# Tuning a nanobody against an Arm DNA-binding domain

The target was an Arm DNA-binding domain-containing protein from Pseudomonadota. Its site consisted of strands and adjoining loops rich in arginine and lysine, whose side chains offer both positive charge and long stems to pack against.

Target sequence: MSLTDTALKALKPKDASYIVSDDRGLYIEVLPSGSIVWRYRYRLDGKREKLTLGKYPALTLKNARLKRDEAAHLVALGQSPAQKKQQEKVAGAEDATVADVQTRGDTWYE

Starting nanobody: QVQLQESGGGLVQAGGSLRLSCAASGRTFSIESMGWFRQAPGKEREFVATIWLSDGYPYYTDSVKGRFTISRDNAKNTVYLQMNSLKPDDTAVYYCAAERYFPDDDGSEDGYDYWGQGTQVTVSS

This is the structural model for those sequences.
Amino acid sequence: MSLTDTALKALKPKDASYIVSDDRGLYIEVLPSGSIVWRYRYRLDGKREKLTLGKYPALTLKNARLKRDEAAHLVALGQSPAQKKQQEKVAGAEDATVADVQTRGDTWYE
Amino acid sequence: QVQLQESGGGLVQAGGSLRLSCAASGRTFSIESMGWFRQAPGKEREFVATIWLSDGYPYYTDSVKGRFTISRDNAKNTVYLQMNSLKPDDTAVYYCAAERYFPDDDGSEDGYDYWGQGTQVTVSS
Repeated sequence: MSLTDTALKALKPKDASYIVSDDRGLYIEVLPSGSIVWRYRYRLDGKREKLTLGKYPALTLKNARLKRDEAAHLVALGQSPAQKKQQEKVAGAEDATVADVQTRGDTWYE
Repeated sequence: QVQLQESGGGLVQAGGSLRLSCAASGRTFSIESMGWFRQAPGKEREFVATIWLSDGYPYYTDSVKGRFTISRDNAKNTVYLQMNSLKPDDTAVYYCAAERYFPDDDGSEDGYDYWGQGTQVTVSS
């Protein structure tokens, strides 16, 4: 079931992390702290991978979907978006946000 | 602890159809995906199909695309594999498998955490 802006604004933190899915591998993770993180999960050569895209609300639903589609294009070409991000991080002068590294809780549904 | 129980296997003539079911029980809230592998005699176990439980997005191996459909019923903690246009080459033991969420961010994971005991599918010519 796809996310909406209304659903995103209504999200509240819980004692453990939980996820809410959009579509085609895009989802959010809501942390106990209240931080809301956009992630994209996919398979490449049979292996699961996932990629952190940014945080809501700075990264909007519309822009998260665009970033998901950009990453999915790489996957269709047989390239790993997660590896590309890591390579760009090592080569670039600016680092990715450290907040993308965190412990998650498991919830099948919101 | 998650337990997986397959059902729906059997003998079918080429061109026929079967629907496999896999019911998950136990700590199912931690499962990210469920899917199917198969193993024919003398061959390695191979990936068939998998589905993200949260959004229902499927993946298939090339040889089954257009013939097999994976689906889920989250209320029943069950996934299904609808197998149409079956060929003798589809003969195998079909295993249900499930993956837990993995803890690493911006990473990859290889392997399924839970497996069923398998169900035999035999396609006669």

All structures and outcomes here were computed, and real binding may differ. Residues are numbered sequentially along each chain, without an antibody numbering scheme. Substitutions always refer to the binder.

## CDR3 and CDR1 along the basic strands

The first candidate combined F102Y and E109R in CDR3. F102 had packed on target R48 and K50, E109 had packed on R48, and both had made backbone hydrogen bonds. Following these substitutions, predicted binding was reduced. The model found no reliable pose, and neither change could be blamed individually.

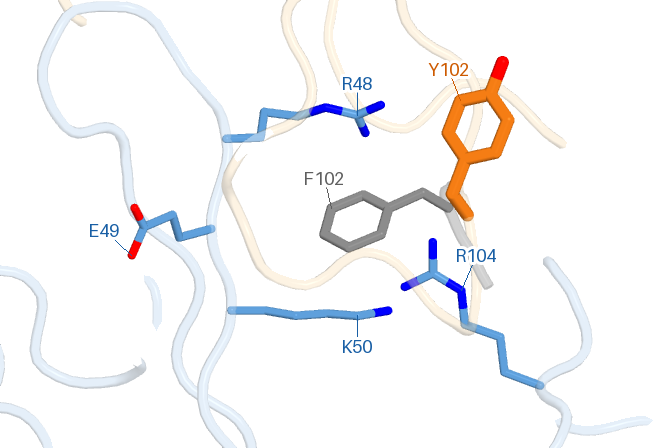
F102Y near target R48, E49 and K50, with the old side chain gray, the new one orange and target residues blue. Throughout, dashed lines are the polar contacts of just the one model drawn; the text follows the consensus of the predictions, so the two can differ.

E32Q removed a CDR1 charge that had formed salt bridges with target R41 and R48. Predicted affinity fell below that of the starting design, and the pose became uncertain. Glutamine is about the size of glutamate, so the charge itself probably mattered.

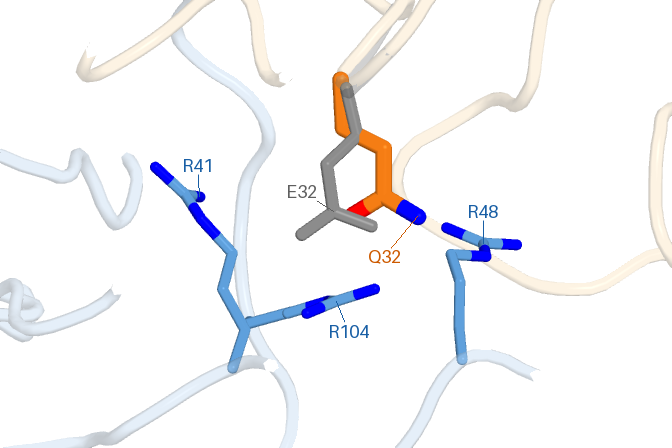
E32Q beside target R41 and R48.

E32D shortened that acid and came with D106H and Y112G. Binder D106 had hydrogen-bonded to target T52 and paired with K85, while Y112 had hydrogen-bonded to R43. The computed verdict was improved binding, and this became the best design so far.

The pose shifted. D32 kept a salt bridge to R41, H106 and G112 made no lasting contact, and framework F47 settled against target R43 and G46. The new fit may have outweighed the lost bonds, but no single substitution could be credited.

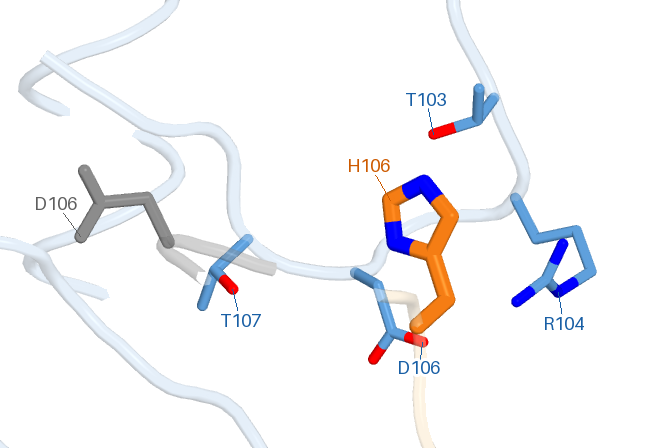
D106H near target T103, R104, D106 and T107.

## Around target R43 and R48

Y59N replaced a CDR2 ring that had packed on target Y42 and R43. Predicted binding seemed far weaker than for the best design so far, with no dependable pose. Asparagine probably could not replace the broad surface that tyrosine laid against the arginine.

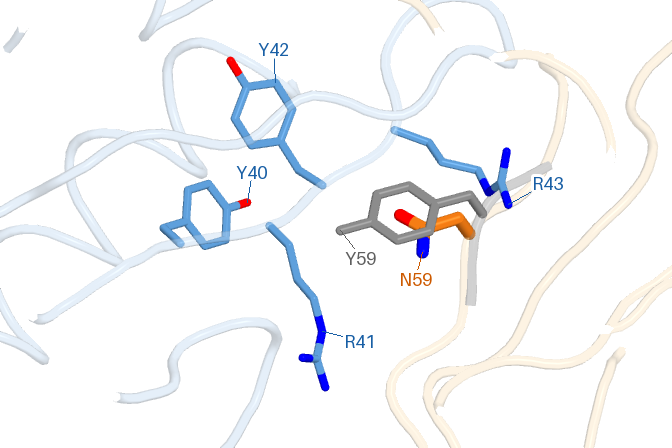
Y59N beside target Y42 and R43.

E109R was next tried alone, at a glutamate that now only grazed target G46, K47 and R48. With it, the target was expected to be held more tightly, and it was carried forward. R109 lay near the like-charged R48, so the contacts did not explain the gain. The same substitution had been part of a losing pair, which showed why such a result cannot be pinned on each member.

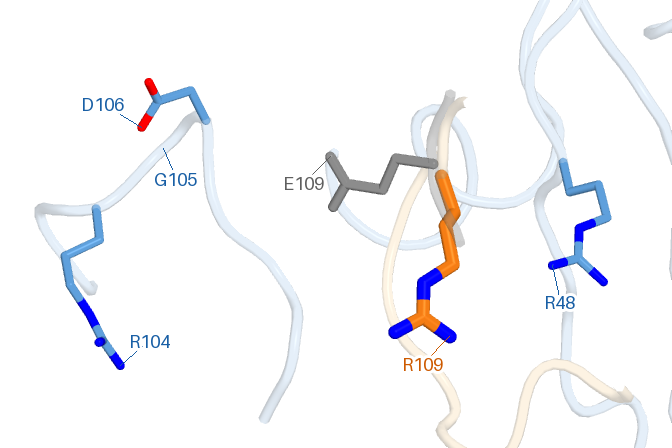
E109R near target R48, R104 and D106.

D32T was paired with G107R. D32 had formed salt bridges with target R41 and R48, whereas G107 had no regular partner. The predicted effect was a large reduction in binding, and no convincing pose emerged. Losing the acid may have hurt, as with E32Q, though the added arginine could also have contributed.

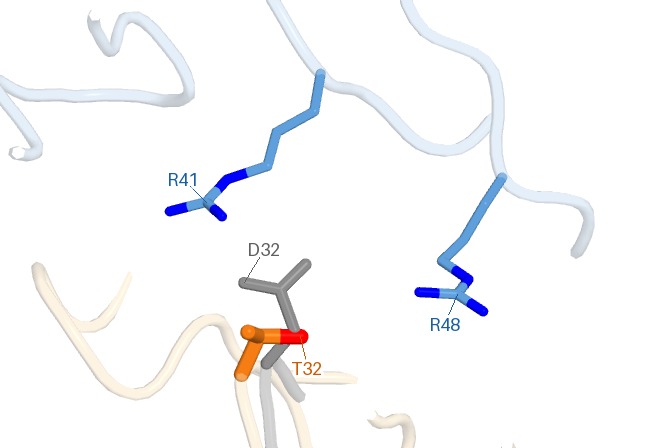
D32T beside target R41 and R48.

## The CDR loops across the site

D55N, Y57F and G107L came together. D55 had hydrogen-bonded to the backbone of target R24 and G25, Y57 had packed on R24, and G107 had no stable contact. Following these changes, modelled binding was sharply reduced, and the binder could not be placed with confidence. Weaker hydrogen bonding from position 55 was one possible cause among several.

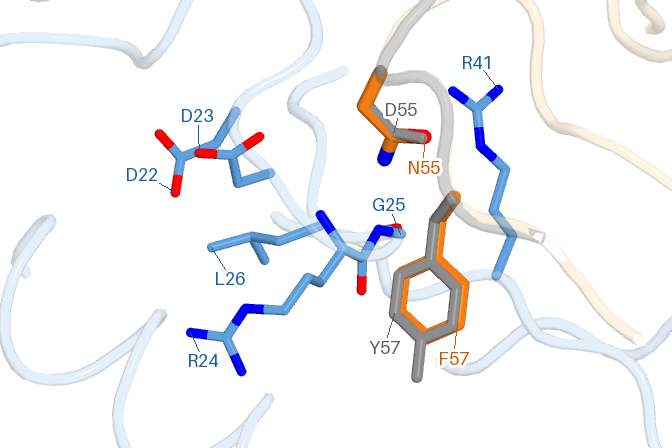
D55N and Y57F beside target D23, R24 and G25.

The next candidate carried S33D, H106T and S108G. S33 had brushed target R43, H106 had lacked a steady partner, and S108 had packed on K47. Computed affinity dropped far below that of the best design so far, leaving no reliable pose. An acid near R43 might look attractive, but it did not rescue this combination.

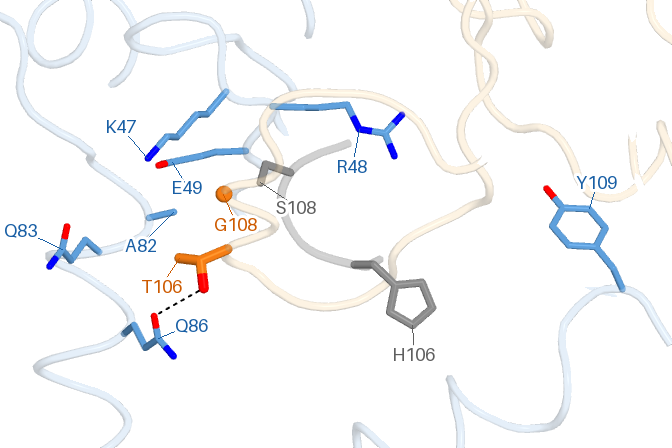
S108G and H106T near target K47, R48 and E49.

E99D shortened a CDR3 glutamate that had formed salt bridges with target R43 and R48. The predicted verdict was much worse binding, with an unresolved pose. The charge was unchanged, so the extra methylene was probably needed to reach both arginines.

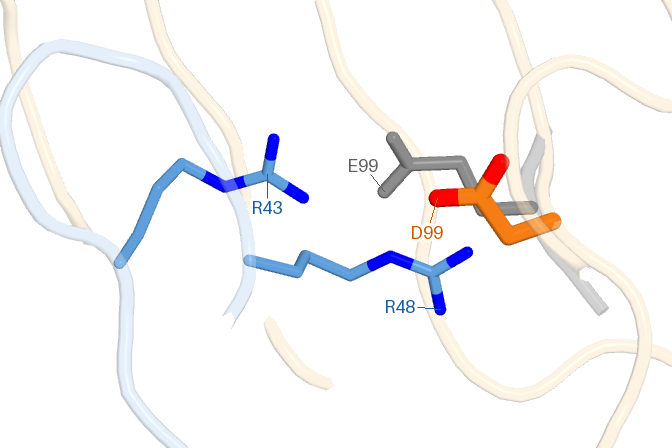
E99D with target R43 and R48.

W52F, Y59D and G107F were tested jointly. W52 had packed on target R41, Y42 and R48, Y59 on Y42 and R43, and G107 on nothing consistently. Modelled binding seemed far weaker than for the best design so far.

In a shifted pose, F52 lay against target I19, Y27 and R41, D59 lost contact, and binder S54 lost its hydrogen bonds to S21 and R41. F107 found new packing, including on E49, but this apparently could not offset the disruption of CDR2.

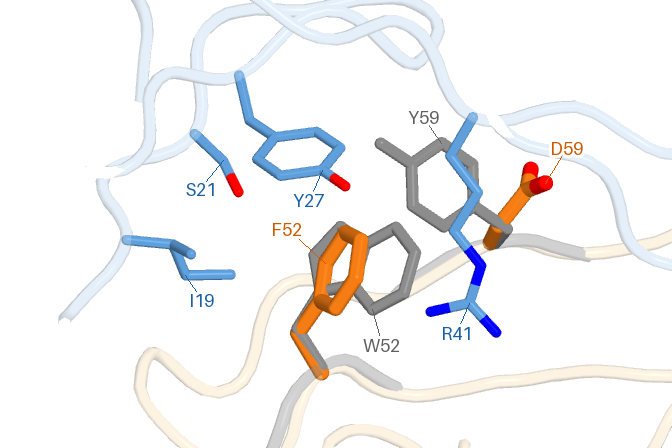
W52F and Y59D, shown with target I19, S21, Y27 and R41.

## Aromatic positions in CDR3

F102Y returned alongside D110Y. F102 had packed on target R48 and K50 and hydrogen-bonded to K50 through its backbone, while D110 had no persistent contact. With this pair, a tighter hold on the target was predicted, and both were kept.

Y102 retained only the backbone bond, Y110 packed on target G46 and K47, and binder Y101 gained packing on E29. The added packing plausibly helped, although the two substitutions were not separated.

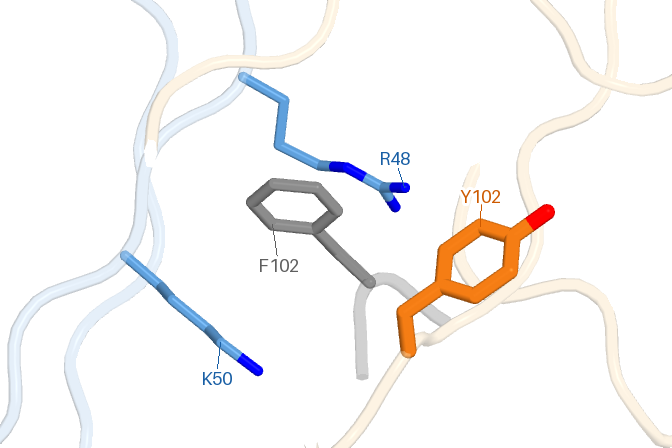
F102Y beside target R48 and K50.

Y101D replaced a tyrosine that had packed on target I19, Y27 and E29 and hydrogen-bonded to the latter two. The computed effect was a large loss of binding. D101 formed a salt bridge with target K50, but this was apparently a poor trade for a ring that supplied both packing and hydrogen bonds.

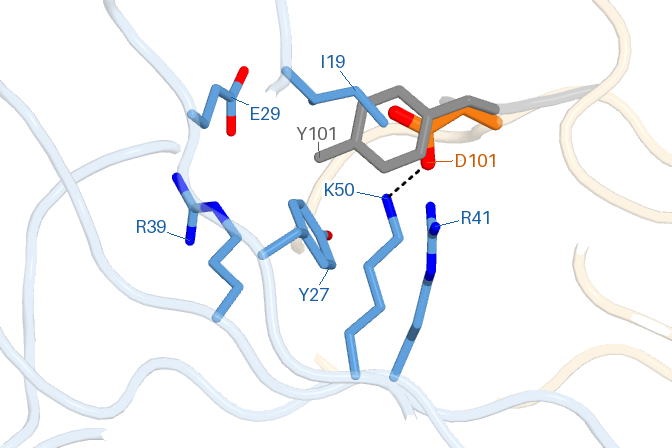
Y101D among target I19, Y27, E29 and K50.

## The binder's acidic contacts and the CDR3 flank

E99T revisited the glutamate bridging target R43 and R48. Following this substitution, predicted binding was greatly reduced, and no trustworthy pose remained. Threonine is short and neutral, so together with E99D this suggested a need for an acid with enough reach.

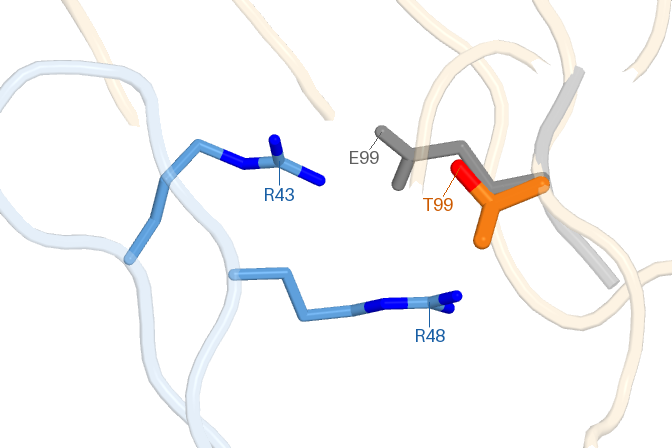
E99T with target R43 and R48.

D55S changed the aspartate that had hydrogen-bonded to the backbone of target R24 and G25 while lying near the like-charged D23. Expected affinity fell steeply against the best design so far, and the pose was uncertain. A carboxylate accepts backbone hydrogen bonds well, which probably outweighed any repulsion from D23.

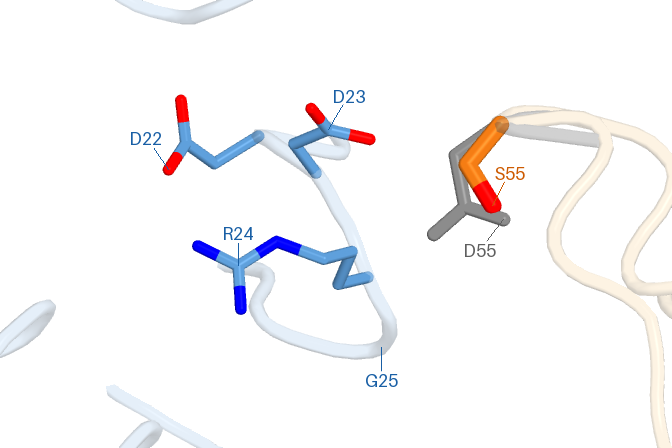
D55S beside target D23, R24 and G25.

D32E restored the original glutamate, together with G107T and Y110F. D32 had paired with target R41, G107 had skimmed R48 and E49, and Y110 had packed on G46 and K47. The modelled verdict was worse binding.

The pose moved, with E32 pairing with target R48 and K50 instead of R41. T107 packed on E49, F110 lost contact, and binder W52 left Y42 and R48. The longer acid may have favored a poorer alignment, but its role was not isolated.

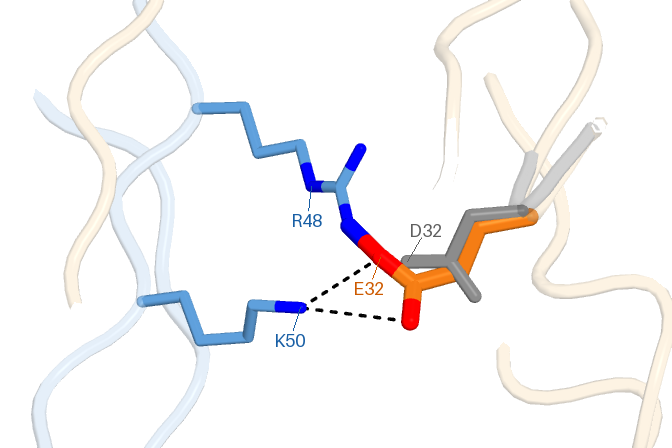
D32E near target R48 and K50.

H106Y was combined with R109Y. H106 had no steady contact, and R109 had shared a backbone hydrogen bond with target R48. Predicted binding seemed far weaker than for the best design so far. Y106 just reached target K50, while Y109 kept the backbone bond and packed on R48, so the contacts offered no clear explanation.

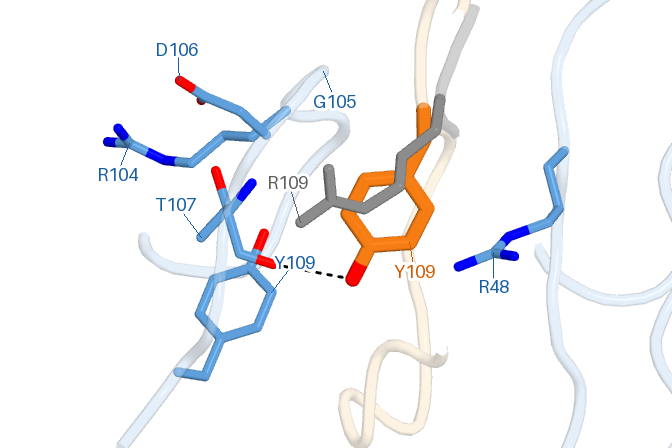
R109Y near target R48, R104 and D106.

## The interface as a whole

The best design overall carried E32D, F102Y, D106H, E109R, D110Y and Y112G. It was predicted to bind far better than the starting nanobody, with moderate confidence in the modelled interface.

Final nanobody: QVQLQESGGGLVQAGGSLRLSCAASGRTFSIDSMGWFRQAPGKEREFVATIWLSDGYPYYTDSVKGRFTISRDNAKNTVYLQMNSLKPDDTAVYYCAAERYYPDDHGSRYGGDYWGQGTQVTVSS

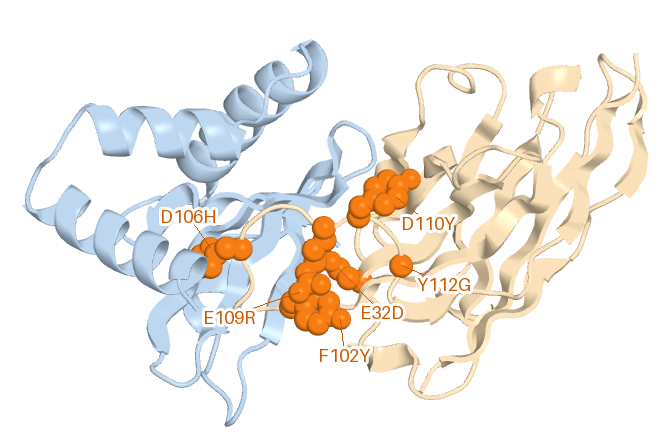
The final complex, with the target pale blue, the binder pale orange and side chains that differ from the start as orange spheres.

The predictions favored well-placed acids: aspartate at binder position 32 against target R41, a full-length glutamate at 99 between R43 and R48, and aspartate at 55 against the backbone of R24 and G25.

They also favored aromatic packing, most clearly from binder Y59 on target Y42 and R43, and from Y101 on I19, Y27 and E29. Binder W52, F47 and Y110 added packing, though none was tested alone. CDR3 backbone hydrogen bonds to target R48 and K50 completed the interface, with arginine preferred over glutamate at binder position 109.

The predictions argued against neutralizing the key acids, shortening E99, or swapping Y59 or Y101 for small polar residues. Every candidate that replaced binder G107 also fared worse, though always with other changes. Even on this basic surface, the placement of a charge appeared to matter more than making the binder more negative.